Fitting a small helical binder to a DUF3303 protein

Exposed hydrophobic side chains are hard to cover when charged ones sit beside them: a binder must exclude water from the former without stranding the latter. This site, on an archaeal DUF3303 domain-containing protein, poses that problem across helices, loops and strand edges. All structures and binding effects here are computed, not measured.

The target sequence: MSESYKFFYSFNVLVENEKRFVEYMNNYGNPIMSKYCKNWRLFKQNNILAGDSIPEYIGYFDIENVEIFLNSKPPAEMQETIEQAALVSSDVKEWLGKEIASNI

The starting binder, with 83 residues: NSEKRDSIRNFLKDRLEIFEDAHDRYVKKLKELLRKKASSDDDDDDDIDKEIAEILRKLARFQQHVDNYREALREFEKEEEEQ

In silico complex, binder last:
């Protein structure tokens, strides 16, 4: 029906912190992301099949209204999640993408 | 358009504020630990030193993020001036 936007983000996790990151996401991060983010997915990239290096992790979720999203401060629980992820991550990138084609 | 540019600027400022606030909170935690160390017995010093080292590592991480978002804002403002 309507055009849709997603918020995308990518990052690397410092090798010494990966266990801590996984434990944090399982115990705290995943429930918070599920509460506030529609159709959220987070991938750990596994194999590069072709091309140059890619980020280790990429995540995304739906944005119903881009202007509201960009102008709204995250809820306190989301701010905590952002802070905790920042303690273990590097090379953070964030961008918006508009869906222009889909087979679903 | 100028409304979308304002919204992007607000997003960056909100991110920067999150990390500045986190940094400030951990500075306060560090000051508290330093006061605790000044009054502690020798037996407790190793544990307090470990806590201080961990707070210092977290401060360094938050500072990197603060610097990154400050630079993103500078680049955003530079692009506006060139337009």
């Amino acid at each position: 029906m309507s055009e849709s936007y997603k918020f995308f983000y990518s990052f690397n996790v410092l090798v010494e912190n990966e266990k801590r990151f996984v434990e944090y996401m399982n115990n705290y991060g995943n429930p918070i992301m599920s509460k506030y983010c529609k159709n959220w997915r987070l991938f750990k990239q596994n194999n590069i099949l072709a091309g140059d290096s890619i980020p280790e992790y990429i995540g995304y979720f739906d944005i119903e209204n881009v202007e509201i999203f960009l102008n709204s401060k995250p809820p306190a629980e989301m701010q905590e999640t952002i802070e905790q992820a920042a303690l273990v991550s590097s090379d953070v990138k964030e961008w918006l993408g508009k869906e222009i084609a889909s087979n679903i | 358009n100028s409304e979308k540019r304002d919204s992007i600027r607000n997003f960056l400022k909100d991110r920067l504020e999150i990390f500045e606030d986190a940094h400030d909170r951990y500075v306060k935690k560090l000051k508290e630990l330093l006061r605790k160390k000044a009054s502690s017995d020798d037996d407790d010093d190793d544990d307090i030193d470990k806590e201080i080292a961990e707070i210092l590592r977290k401060l360094a991480r938050f500072q990197q993020h603060v610097d990154n978002y400050r630079e993103a804002l500078r680049e955003f403002e530079k692009e506006e001036e060139e337009q």

The binder's first helix runs past target Leu70, Ile82 and Glu94, while its second faces target Leu87 and the following loop. Every replacement is in the binder. Each mutant is built on the reference, the best design so far, and its replacements carry forward only if it becomes the new reference.

We begin with p.Glu17Asn, p.Phe19Arg, p.Lys58Ser and p.Arg61Ile. Binder Glu17 pairs with target Lys73, Phe19 covers target Ile82 and Ala86, and the other two lie against target Leu87. The predicted change in binding is a decrease. The salt bridge disappears, and Arg19 and Ser58 only graze the target. Putting a charge beside a hydrophobic patch may be the main cost.

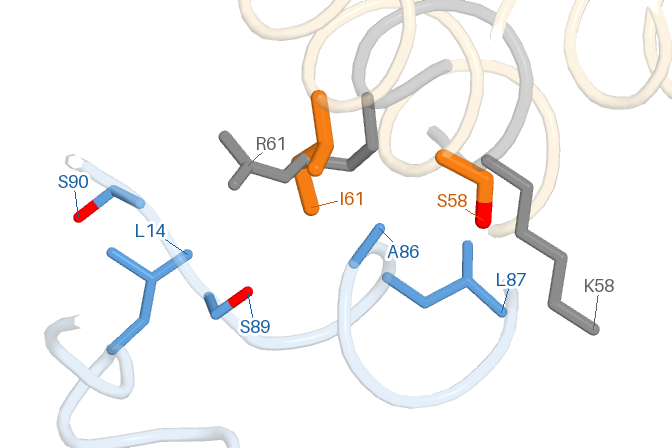
Replacements p.Arg61Ile and p.Lys58Ser near target Leu87 and Ser89, with old side chains gray, new ones orange and target residues blue. These views use one predicted model apiece and draw its polar contacts as dashes; the description keeps to bonds found in a majority of the models.

Next come p.Lys4Leu, p.Ser7Ala, p.Tyr26His and p.Phe62Leu. Binder Ser7 meets target Leu70 and Asn71, Phe62 meets target Glu83 and Leu87, and the others contribute little contact. This set is worth a look because it improves predicted binding, and it becomes the reference. Ala7 and Leu62 keep the leucine contacts, Leu4 brushes target Leu70, and binder Glu54 gains a salt bridge to target Arg20. The helices may seat better, though no single replacement can take credit.

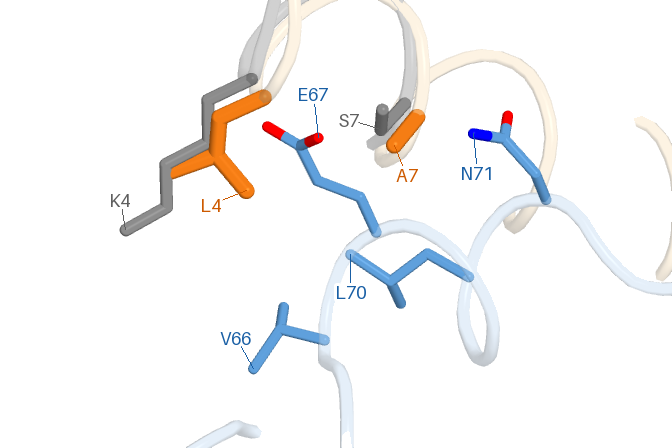
Replacements p.Ser7Ala and p.Lys4Leu beside target Val66, Glu67, Leu70 and Asn71.

The following mutant combines p.Asp14Glu, p.Arg15Phe, p.Glu54Arg and p.Lys58Phe, whose original residues touch target Lys73, Glu94, Arg20 and Leu87, respectively. The modelled complex binds less tightly than the reference. Phe15 finds target Ile82 but cannot pair with the glutamate, while Arg54 faces a like charge. The new packing probably fails to repay those electrostatic costs.

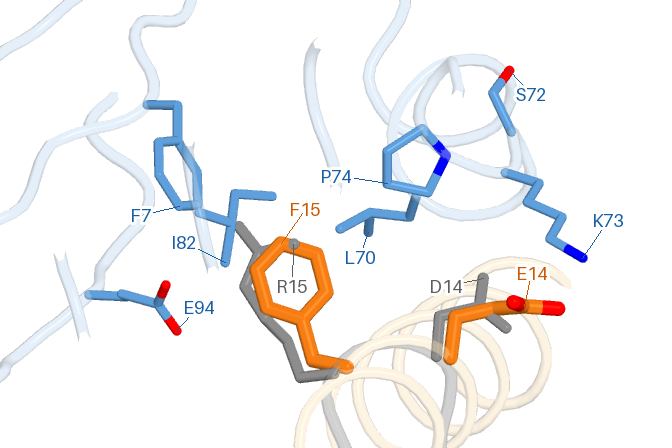
Replacements p.Arg15Phe and p.Asp14Glu around target Lys73, Ile82 and Glu94.

With p.Glu17Val, p.Phe19Leu, p.Lys58Met and p.Arg61Gln, we revisit contacts to target Lys73, Ile82, Ala86 and Leu87. Swapping these in is predicted to leave an about equally good binder. Leu19 makes less contact but stays nonpolar, and Met58 and Gln61 still cover target Leu87. Binder position 17 loses its salt bridge, which therefore looks dispensable.

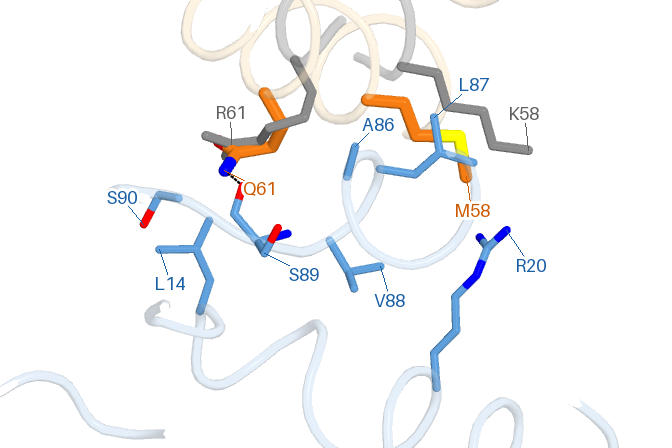
Replacements p.Arg61Gln and p.Lys58Met near target Leu87 and Ser89.

Now take p.Arg61Asn, p.Asn68Val, p.Tyr69Phe and p.Glu81Ala. Binder Arg61 lies on target Leu87, Asn68 grazes target Val92, Tyr69 hydrogen-bonds to target Glu94, and Glu81 has no steady partner. The likely computed effect is stronger binding, making this the reference. Asn61 hydrogen-bonds to the backbone of target Leu87 and reaches target Val88, while Val68 settles against target Val92. This closer fit plausibly outweighs the lost tyrosine hydrogen bond.

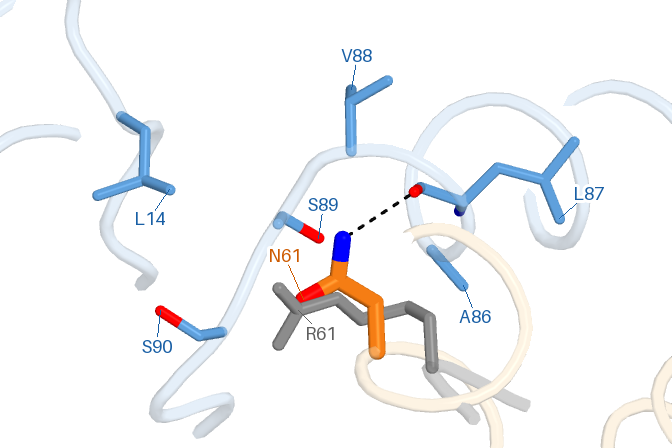
Replacement p.Arg61Asn beside target Leu87, Val88 and Ser89.

Another mutant carries p.Leu4Met, p.Asp14Glu, p.Lys58Gly and p.Phe69Tyr, at positions facing target Val66, Lys73, Leu87 and Glu94, respectively. Its predicted interaction roughly matches that of the reference. Tyr69 restores the hydrogen bond and Met4 leans on target Val66, while Gly58 gives up most of its contact. Gains and losses may cancel.

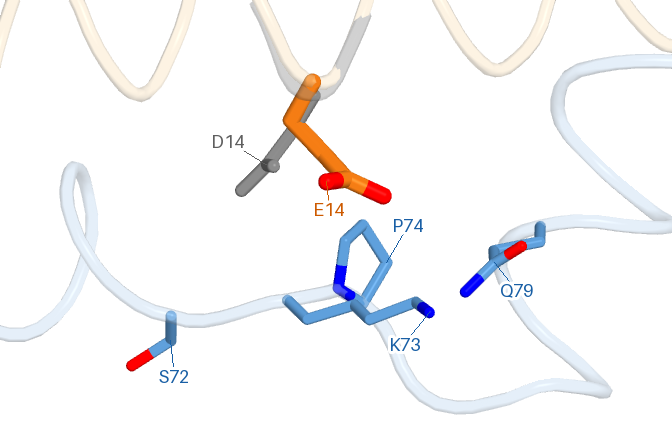
Replacement p.Asp14Glu near target Lys73 and Pro74.

Consider p.Phe11Ala, p.Arg15Ile, p.Phe19Lys and p.Glu54Ala. The binder's two phenylalanines cover target Phe7, Phe69, Leu70, Ile82 and Ala86, and its charged residues pair with target Glu94 and Arg20. Predicted binding shows a large decrease. No reliable pose emerges, so new contacts cannot be read. Removing aromatic anchors and salt bridges together probably leaves too little to hold the binder.

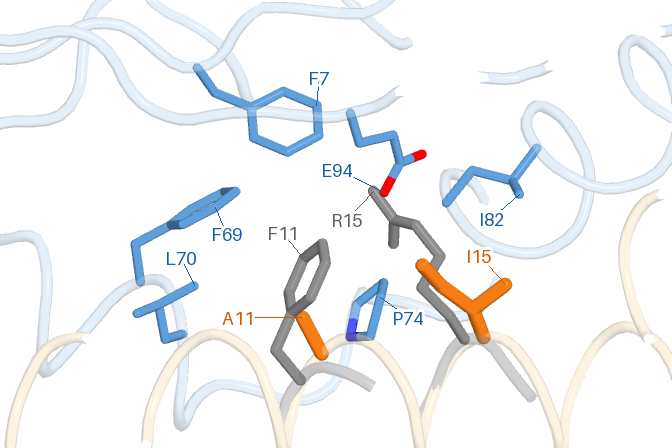
Replacements p.Arg15Ile and p.Phe11Ala, overlaid on the reference pose near target Phe7, Phe69, Leu70 and Glu94.

In p.Asp14Gln, p.Arg15Trp, p.Asn61Val and p.Phe69Arg, the outgoing residues touch target Lys73, Glu94, Leu87 and Glu94 again. This combination impairs predicted binding. Arg69 takes over the salt bridge from binder position 15, but Val61 cannot make asparagine's hydrogen bond, and binder Ile18 loses target Ile82, which Trp15 now touches. The bulky ring may disturb the local fit.

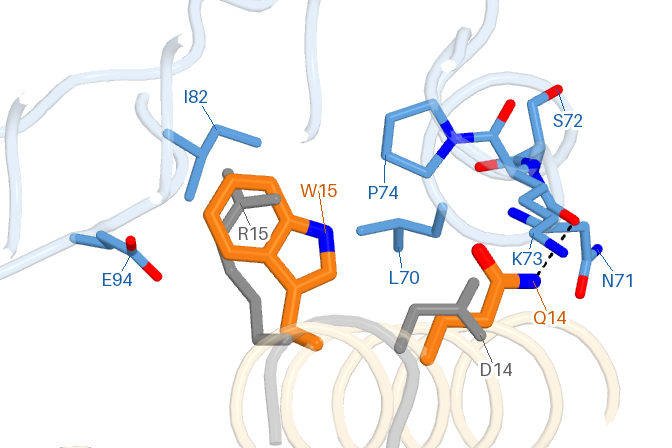
Replacements p.Asp14Gln and p.Arg15Trp among target Asn71, Lys73, Ile82 and Glu94.

Next are p.Phe11Tyr, p.Leu12Ile, p.Arg15His and p.Leu30Tyr. Binder Phe11 sits on the target's aromatic patch and Arg15 pairs with target Glu94, while neither leucine makes steady contact. The complex is predicted to bind about as tightly as the reference. His15 turns to target Pro74, and Tyr11 keeps the ring contacts while hydrogen-bonding to target Glu94, perhaps compensating for the lost salt bridge.

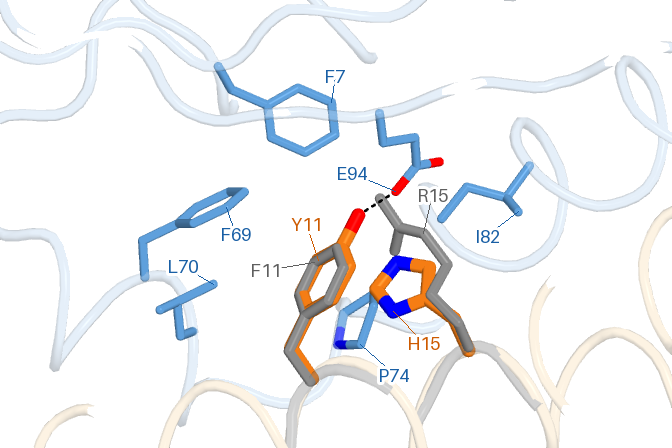
Replacements p.Phe11Tyr and p.Arg15His near target Phe7, Phe69, Pro74 and Glu94.

Then come p.Glu17Asp, p.Ile18Leu, p.Arg57Val and p.Val68Ile. The originals respectively pair with target Lys73, cover target Gln79 and Ile82, graze target Leu87 and touch target Val92. Making these swaps should, by prediction, leave binding about the same. Leu18 and Ile68 preserve the packing, as similar aliphatic groups often do, and the lysine salt bridge again seems expendable.

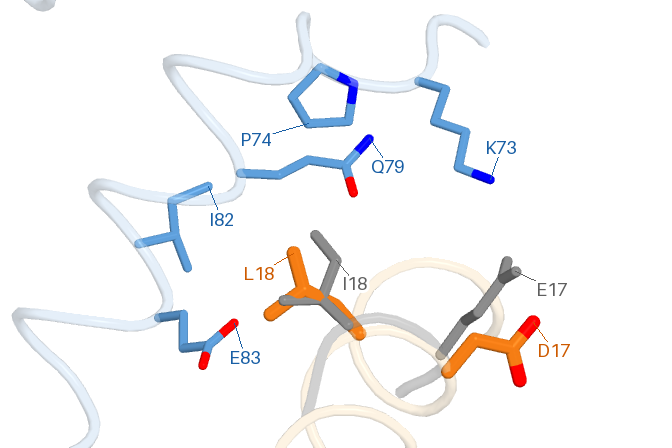
Replacements p.Ile18Leu and p.Glu17Asp near target Lys73, Gln79 and Ile82.

The set p.Glu3Leu, p.Asn10Ser, p.Asn61Ser and p.Leu62Gln alters a like-charge approach to target Glu67, a hydrogen bond to target Asn71, and packing around target Leu87. The expected effect is much weaker binding. Ser10 loses its hydrogen bond, while Ser61 keeps its own but loses target Val88. Gln62 still touches target Leu87, where burying a polar amide could be costly, though the contacts alone hardly explain so large a drop.

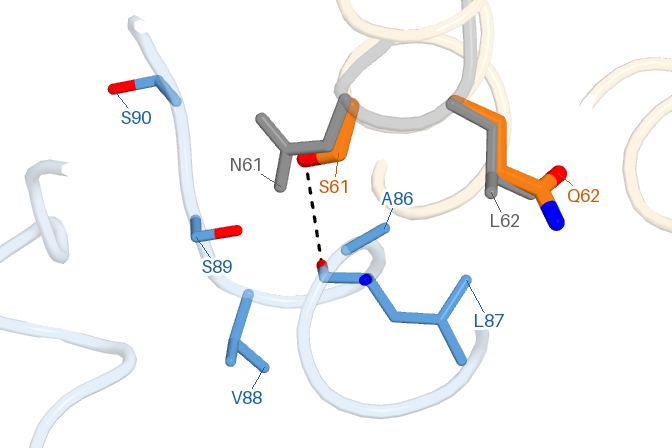
Replacements p.Asn61Ser and p.Leu62Gln around target Leu87 and Val88.

Now consider p.His26Met, p.Glu54Asp, p.Asn61Gln and p.Gln64His. Binder His26 and Asn61 touch target Leu87, Glu54 pairs with target Arg20, and Gln64 hydrogen-bonds to target Asp91. Carrying these, the binder forms a weaker predicted interaction than the reference. Met26 and Asp54 scarcely reach their partners, Gln61 shifts its hydrogen bond to the backbone of target Ser89, and His64 loses the bond to the aspartate side chain. Small losses probably accumulate.

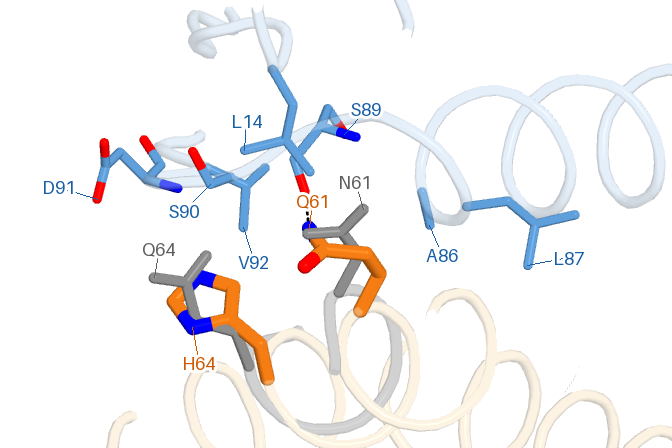
Replacements p.Asn61Gln and p.Gln64His along target Leu87, Ser89, Ser90 and Asp91.

Another mutant brings p.Leu4Phe, p.Ile8Val, p.Ile18Pro and p.Glu54Ala. Binder Leu4 and Ile8 brush target Leu70, Ile18 covers target Gln79 and Ile82, and Glu54 pairs with target Arg20. The computed result is a decrease in binding. Phe4 gains packing, but Ala54 loses its partner and Pro18 leaves target Ile82. Proline lacks a backbone hydrogen-bond donor and may distort the helix.

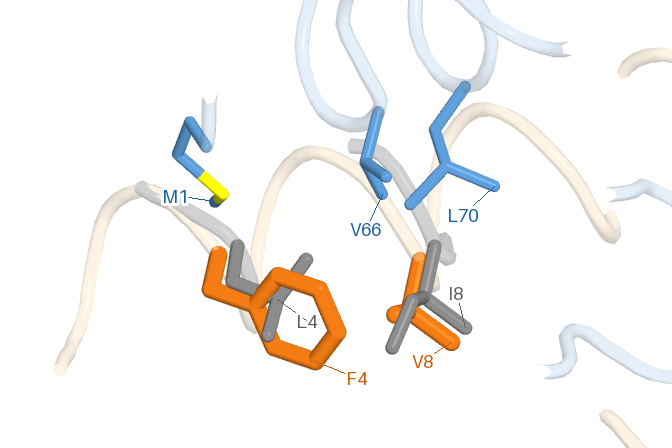
Replacements p.Leu4Phe and p.Ile8Val near target Val66 and Leu70.

With p.Glu3Arg, p.Leu4Lys, p.His65Tyr and p.Val68Trp, the first two positions start near target Glu67, His65 spans target Ala86, Ser89 and Val92, and Val68 also touches target Val92. These changes impair modelled binding. Arg3 gains a salt bridge and Trp68 reaches target Lys93, but binder Gln64 loses some of its hold on the target loop. Two larger rings may crowd that region.

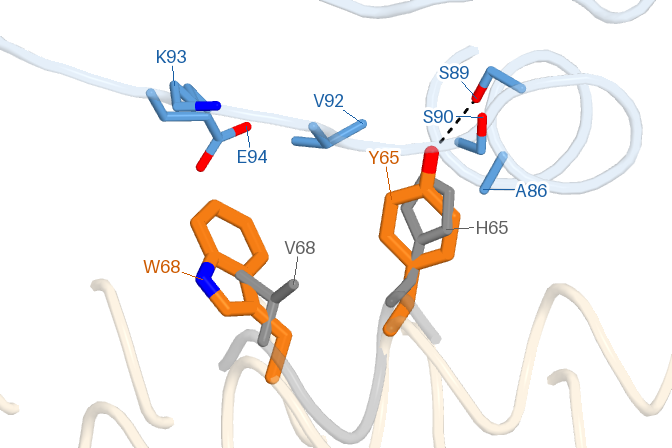
Replacements p.His65Tyr and p.Val68Trp near target Ala86, Ser89, Val92 and Lys93.

The pair p.Phe11Tyr and p.Arg15His returns, at the target's aromatic patch and Glu94, alongside p.Leu59Val and p.Glu82Ala, whose original residues lack steady target contacts. The modelled complex binds about as tightly as the reference. Tyr11 again hydrogen-bonds to target Glu94, supporting the idea that this carboxylate accepts different polar partners.

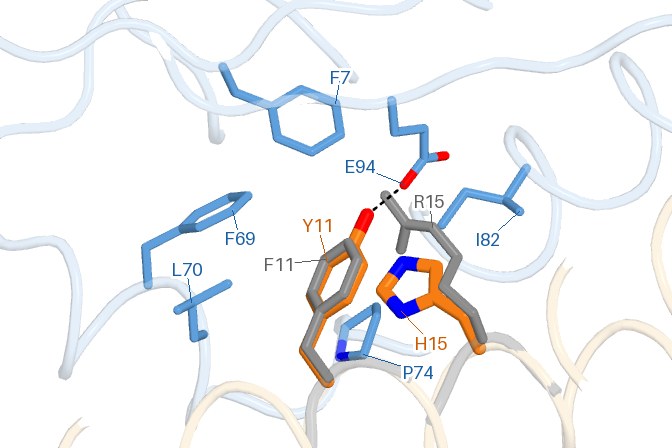
Replacements p.Phe11Tyr and p.Arg15His beside target Leu70, Pro74 and Glu94.

Next, p.Glu3Asn, p.Asn61Ile, p.Leu62Met and p.His65Tyr change residues facing target Glu67 and the stretch from Ala86 to Val92. Swapping them in leaves an about equally good predicted binder. Ile61 and Met62 keep target Leu87 covered, and Asn3 removes a repulsion. That may offset the hydrogen bonds lost at binder positions 61 and 65, neither of which appears essential.

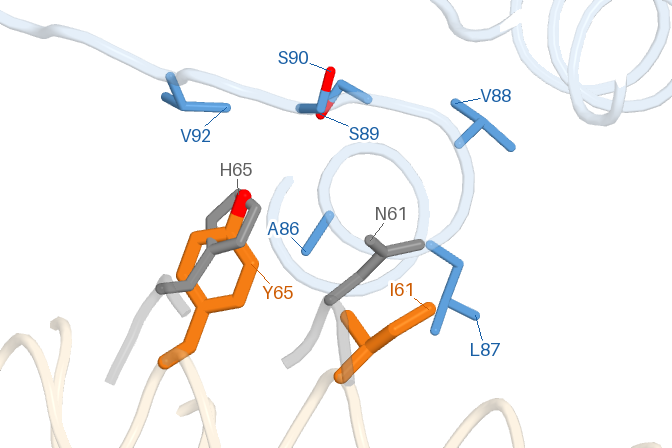
Replacements p.His65Tyr and p.Asn61Ile near target Ala86, Leu87 and Ser89.

Take p.Asn10Ser, p.Arg15Lys, p.His26Tyr and p.Glu54Asp, where the originals contact target Asn71, Glu94, Leu87 and Arg20, respectively. The likely computed effect is neither stronger nor weaker binding. Lys15 keeps its salt bridge and Tyr26 its packing, while Ser10 and Asp54 lose their polar links. Those links seem optional, so Ser10 alone is unlikely to explain the earlier large drop.

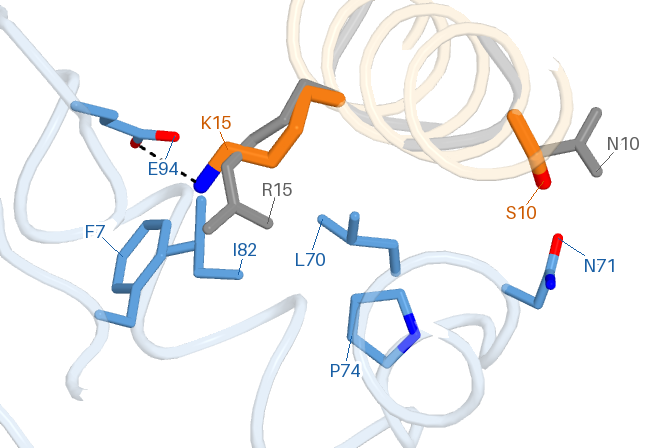
Replacements p.Arg15Lys and p.Asn10Ser near target Asn71 and Glu94.

Now come p.Arg15Ala, p.Glu17Met, p.Ala22His and p.Arg57His. Binder Arg15 and Glu17 pair with target Glu94 and Lys73, Ala22 sits against target Glu83, and Arg57 grazes target Leu87. Carrying these, the binder forms a far weaker predicted interaction than the reference. No trustworthy pose is found. Losing the partner for target Glu94 may matter, and histidine may not fit alanine's space.

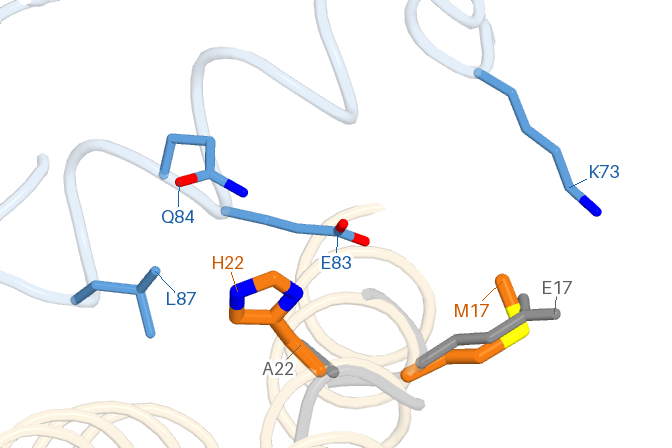
Replacements p.Ala22His and p.Glu17Met near target Lys73, Glu83 and Leu87.

The best design overall carries p.Lys4Leu, p.Ser7Ala, p.Tyr26His, p.Arg61Asn, p.Phe62Leu, p.Asn68Val, p.Tyr69Phe and p.Glu81Ala. It is predicted to bind better than the starting design, with a confidently modelled interface.

Its sequence: NSELRDAIRNFLKDRLEIFEDAHDRHVKKLKELLRKKASSDDDDDDDIDKEIAEILRKLANLQQHVDVFREALREFEKEEAEQ

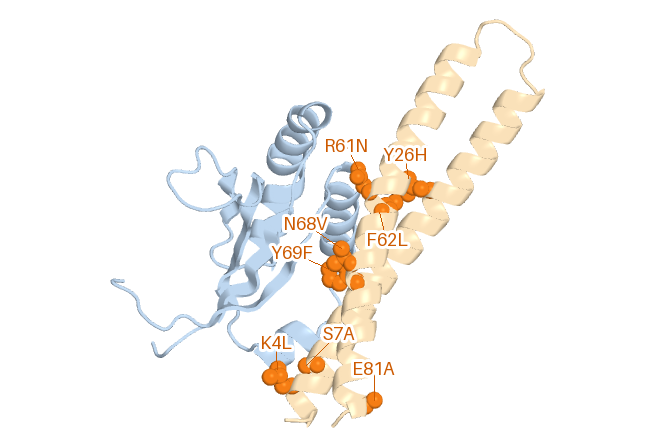
The whole final complex, with the target pale blue, the binder pale orange and side chains that differ from the start as orange spheres.

What does this target want? Because replacements came in groups, the lessons are inferences. The predictions favor an aromatic ring at binder position 11, over target Phe7, Phe69 and Leu70, and hydrophobic side chains at binder positions 18, 19 and 62, covering target Ile82, Ala86 and Leu87. Target Glu94 is best served by arginine or lysine at binder position 15, or by Tyr11 together with His15. Along the target's Leu87 to Val92 stretch, the favored binder residues are Asn61, Gln64, His65 and a modest aliphatic group at 68.

The predictions tolerate losing the salt bridge to target Lys73 or Arg20. They disfavor mutants with a positive charge at binder position 19 or 54, proline at 18, a polar amide at 62, or extra bulk at 22 or 68, and above all those that strip several anchoring contacts at once.